The surface that this binder covered was a patch of helices and loops, part greasy and part charged, on a DUF4272 domain-containing protein from a Candidatus Lokiarchaeota archaeon. The binder was a helical minibinder of 63 residues. Every structure and binding effect here came from a model, so experiments might tell a different story.

Target sequence: MKKIPKKNELRFNIRNPQEVARRVKTLIGVFQSATGRKKEEVIKIFKDKGLWSEVSENEKNFLLSPEEDSRFIALQLGWRAEAVYILLWALNYFNFSELPKDETNLDKIKELLKADDFYSKIDSDNVQLRDPEEIRDMFERVYKINWELRDAQINDKELPAGYHPSIIYEWHYALEWVIKENEEWDYIAVDT

Starting binder: MTEEELSNVKFFLRAIELFAELYRERGHPRDLEAIRIYAEVLNEEYGQYIRVDIEEYLKRVQE

The starting design, which the model could not place reliably on the target, was our first baseline.

Leu22Phe/His28Tyr made the binder far stickier in the prediction. Now there was a well-defined complex. Phe22, in the binder's first helix, lay against target Lys110 and Lys114, whose long hydrocarbon stems can suit an aromatic ring. Tyr28, in the following loop, hydrogen-bonded to target Asp116. The swaps shared the credit, and both entered the baseline.

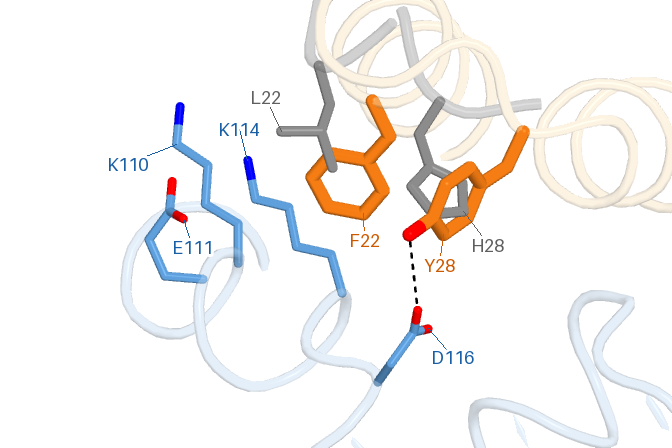
Leu22Phe/His28Tyr near target Lys110, Lys114 and Asp116, with old side chains gray, new ones orange and target residues blue. Only one of the repeated predictions is pictured each time, with dashes for its possible hydrogen bonds; the discussion ignores those that don't recur across predictions.

Phe11Leu/Glu40Arg was predicted to be strongly affinity-reducing. Phe11 had rested on target Trp79, Thr104 and Leu106, while Glu40, in the second helix, had formed a salt bridge with target Arg71. Shrinking the first and reversing the charge of the second could each have cost the binder its defined position. We kept neither.

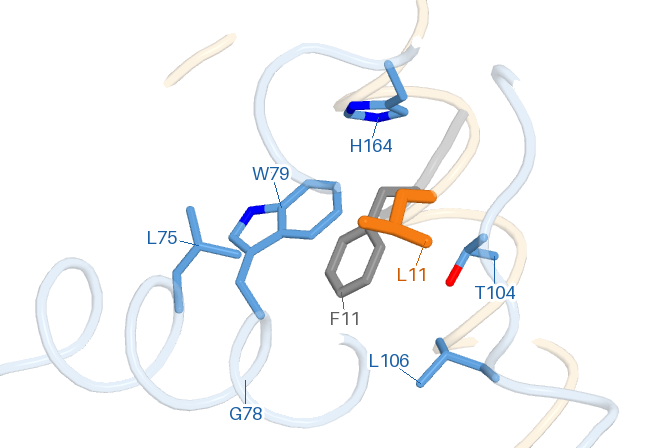
Phe11Leu, overlaid on the earlier pose, near target Trp79, Thr104 and Leu106.

Arg30Lys/Ile37Val, compared with the baseline, was predicted to reduce affinity sharply. In the second helix, Arg30 had bridged to target Asp116 and leaned on Gly36 and Arg37, despite the latter's matching charge. Ile37 had only grazed the target around Thr35 and Arg71. Both swaps were conservative, yet the placement became uncertain, perhaps because each shortened the side chain's reach.

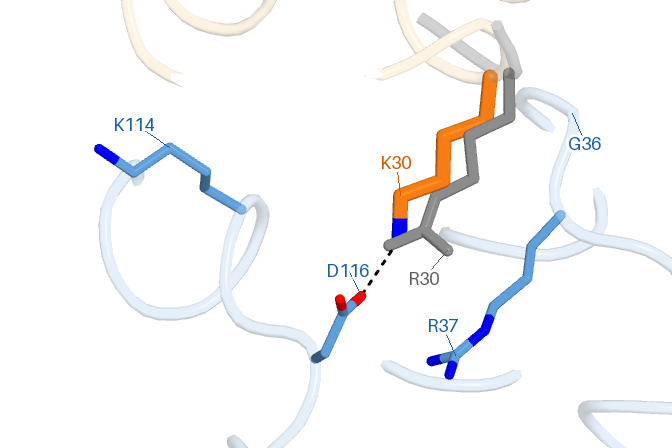
Arg30Lys near target Gly36, Arg37 and Asp116.

Glu45Lys brought a steep decline in predicted affinity. The model no longer found a convincing complex, although Glu45 had made no lasting contact with the target. The contacts did not explain this one.

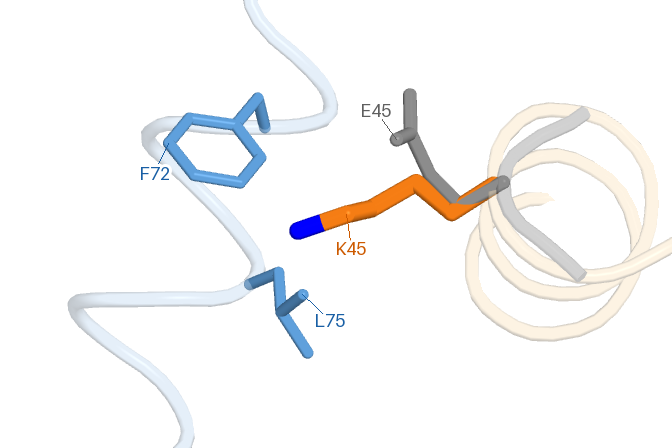
Glu45Lys, overlaid on the earlier pose, near target Phe72 and Leu75.

Phe11Leu/Phe12Leu left the modelled binder much less sticky. These neighboring rings in the first helix had covered target Trp79, Thr104, Leu106 and Leu75 between them. Two leucines probably filled that largely greasy stretch too thinly to hold the binder in place.

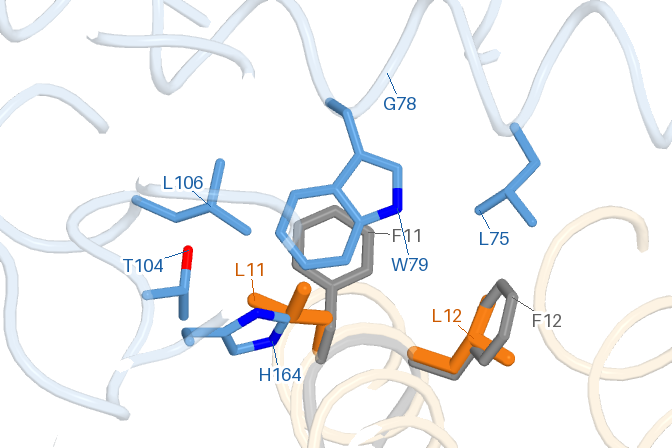
Phe11Leu/Phe12Leu, overlaid on the earlier pose, near target Leu75, Trp79 and Leu106.

Phe11Leu alone came out as strongly affinity-reducing in the model. Again there was no dependable pose, so this swap was enough to account for both earlier variants that contained it. This baseline apparently needed the ring's span from target Trp79 to Leu106.

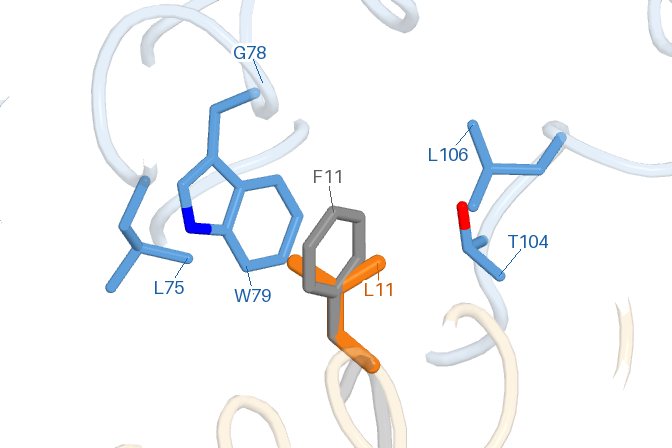
Phe11Leu, overlaid on the earlier pose, near target Gly78, Trp79 and Leu106.

Phe19Ile/Tyr28Thr was predicted to reduce affinity far below the baseline's. Binder Phe19 had sat against target Phe31 and Thr35, and Tyr28 had reached Asp116. Both replacements were shorter and branched near the backbone, and either might have fallen short of its partner.

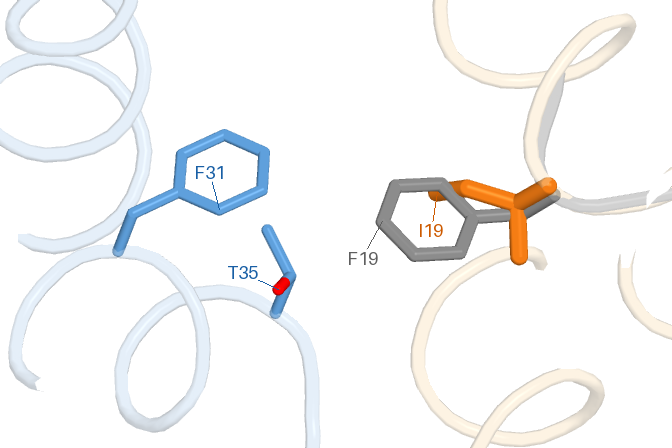
Phe19Ile, overlaid on the earlier pose, near target Phe31 and Thr35.

Arg26Pro marked a large computed decline from the baseline. Arg26, at the end of the first helix, had lain along target Lys114 and hydrogen-bonded to its backbone. Proline cannot donate that bond and may also have distorted the helix, and the pose became unreliable.

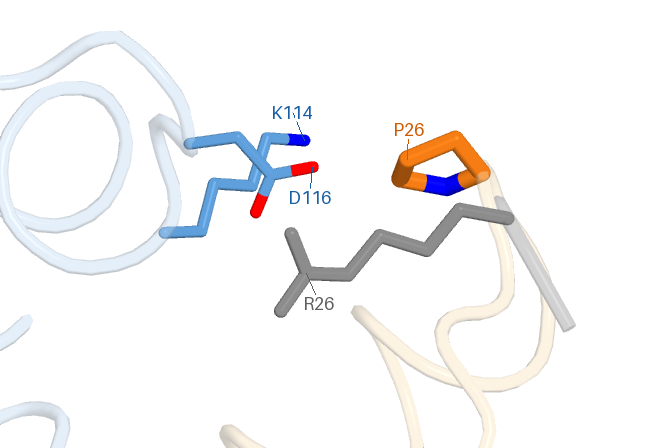
Arg26Pro, overlaid on the earlier pose, near target Lys114 and Asp116.

Phe12Tyr/Leu18Met/Arg26Pro/Ala34Gly made the binder far less sticky, according to the model. Binder Phe12 had touched target Leu75, Leu18 had met Leu106 and Lys110, and Ala34 had met Thr35. Since the proline had already unsettled the complex by itself, we learned little about the other swaps.

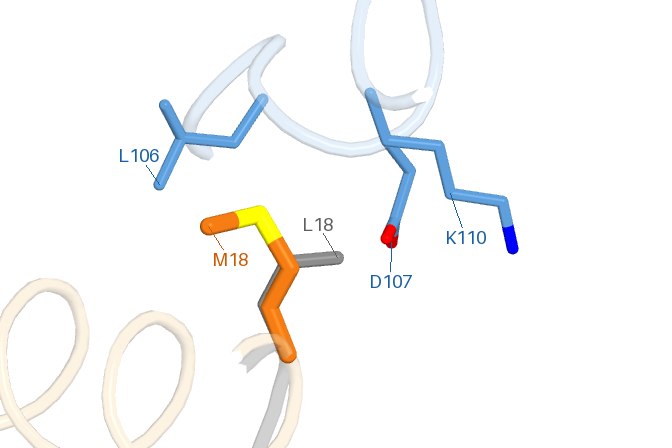
Leu18Met, overlaid on the earlier pose, near target Leu106, Asp107 and Lys110.

Phe11Gln/Phe19Tyr was scored by the model as heavily affinity-reducing. Glutamine put a polar amide where a ring had met target Trp79 and Leu106, and tyrosine added a hydroxyl where the binder had faced Phe31 and Thr35. Burying polar groups without partners is costly, which might explain the loss of a clear pose.

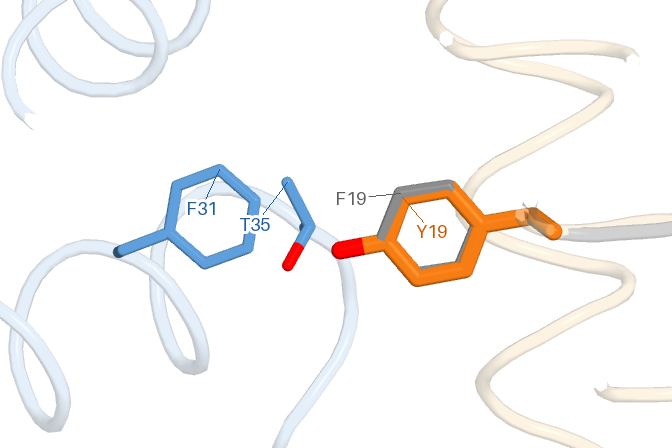
Phe19Tyr, overlaid on the earlier pose, near target Phe31 and Thr35.

Arg14Phe/Phe22Asn/Glu25Asp/Tyr38Asp was expected to cut affinity severely. Arg14 had touched target Thr104, Phe22 had covered Lys110 and Lys114, Glu25 had paired with Lys114, and Tyr38 had rested on Thr35 and Leu75. Trading two rings for small polar groups seemed a likely reason the placement dissolved, though no swap was isolated. The baseline still carried only the first pair.

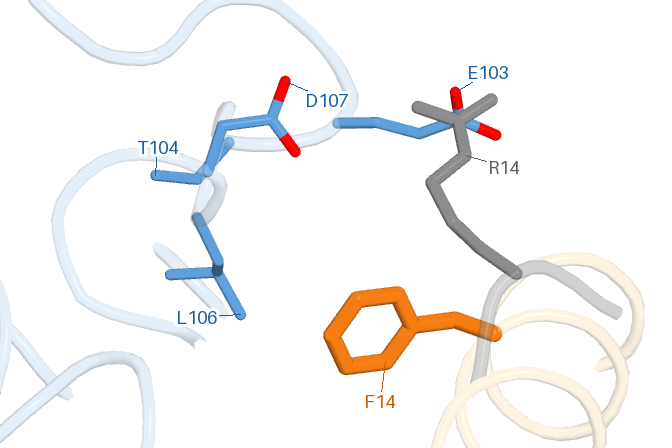
Arg14Phe near target Glu103, Thr104, Leu106 and Asp107.

Phe12Leu/Ala15Tyr/Leu18Ile/Tyr38Phe gave a large predicted improvement over the baseline. In the first helix, Ala15 had only brushed target Leu106. Tyr15 reached Phe31, Gly78 and Leu106 and hydrogen-bonded to the backbone of Gly78. Glycine has no side chain, so it plausibly left room for the ring and exposed a partner for the hydroxyl.

Binder Leu12 kept the contact with target Leu75, Ile18 kept Leu106 but let go of Lys110, and Phe38 stayed on Thr35 while exchanging Leu75 for Ala74. Elsewhere, binder Asn8 picked up target Leu75 and Trp79, Glu40 settled against Arg71, and Ser7 left His164. Tyr15 was the tempting explanation, but the gain belonged to the whole set, which became the new baseline.

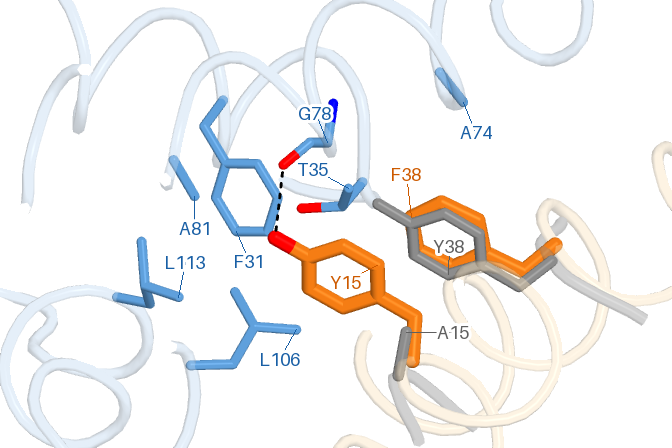
Ala15Tyr/Tyr38Phe near target Phe31, Thr35, Ala74, Gly78 and Leu106.

Asn8Phe rendered the binder much less sticky in the calculation. Asn8, early in the first helix, had touched target Leu75 and hydrogen-bonded to Trp79. A phenyl ring could not make that bond and may have been too bulky, even among greasy neighbors. With no trustworthy pose for the variant, asparagine stayed.

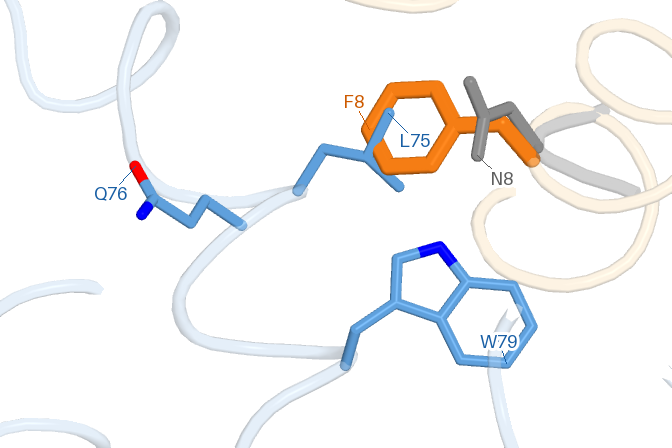
Asn8Phe, overlaid on the earlier pose, near target Leu75, Gln76 and Trp79.

Phe11Leu, made on the updated baseline, was predicted to be affinity-enhancing. Leu11 held on to target Gly78 and Trp79 and gave up Thr104 and Leu106, while binder Ser7 gained a contact with Trp79. Why the reversal? Tyr15 now covered target Leu106, so the large ring at position 11 had perhaps become redundant or crowded. The swap's value depended on its surroundings, and this time it was carried forward.

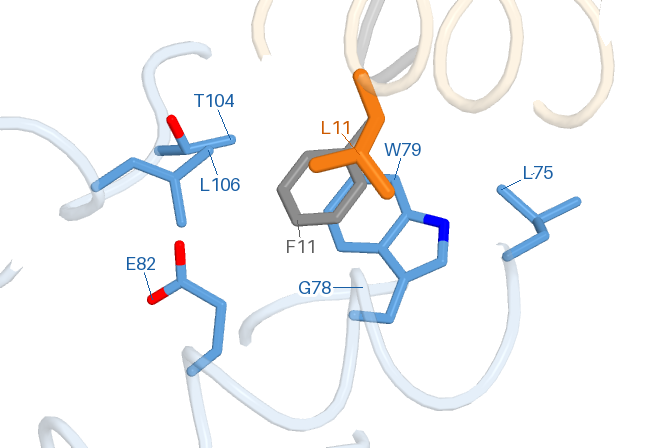
Phe11Leu near target Gly78, Trp79, Thr104 and Leu106.

Val41Met, compared with the baseline, was predicted to leave affinity about the same. Val41, in the second helix, had touched target Arg71, and the longer methionine reached Leu75 as well. The extra contact brought no evident benefit, so valine remained.

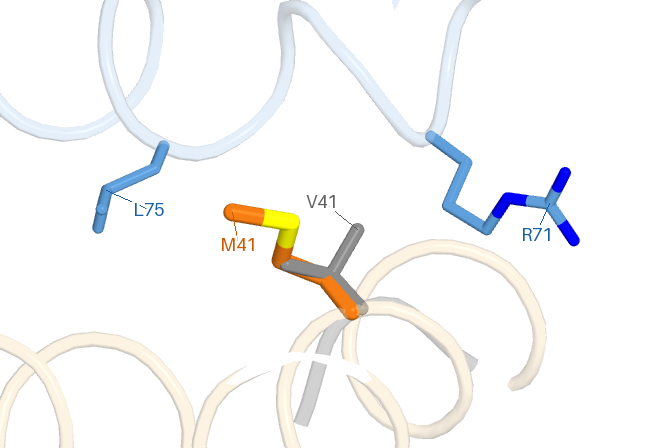
Val41Met near target Arg71 and Leu75.

The best design therefore carried Phe11Leu/Phe12Leu/Ala15Tyr/Leu18Ile/Leu22Phe/His28Tyr/Tyr38Phe. It had a confidently modelled interface and far better predicted binding than the start, although Tyr28 no longer figured among its contacts.

Final binder: MTEEELSNVKLLLRYIEIFAEFYRERGYPRDLEAIRIFAEVLNEEYGQYIRVDIEEYLKRVQE

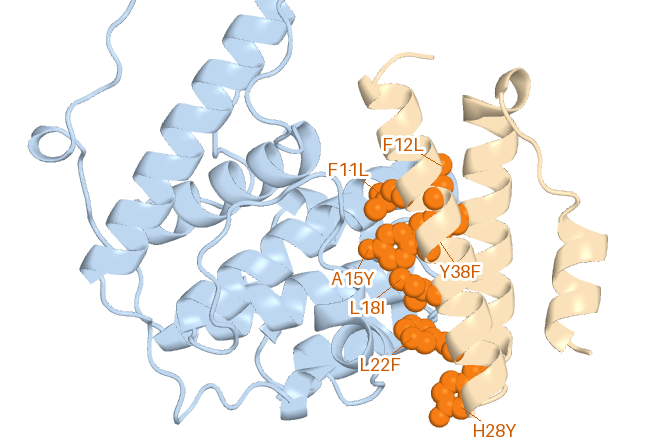
The final complex, with the target pale blue, the binder pale orange and side chains that differ from the start as orange spheres.

So what did this target want? The predictions favored a hydrophobic center, with binder Tyr15, Phe19 and Phe38 around target Phe31, Thr35 and Gly78, and the tyrosine bonded to the Gly78 backbone. Beside those rings, medium aliphatic side chains at binder positions 11, 12 and 18 served for target Trp79, Leu75 and Leu106, while Phe22 lay on Lys110 and Lys114.

Around the rim, the favored design matched charges: binder Glu21 and Glu25 to target Lys110 and Lys114, Glu40 and Glu44 to Arg71, and Arg14 and Arg30 to Asp107 and Asp116. It also kept hydrogen bonds from binder Asn8 to target Trp79 and from Arg26 to the Lys114 backbone.

The predictions argued against phenylalanine at binder position 8, proline at 26, lysine at 45 and, less certainly, small polar replacements for the interface rings. They favored shrinking Phe11 only once the neighborhood had been rebuilt with the set that included Tyr15.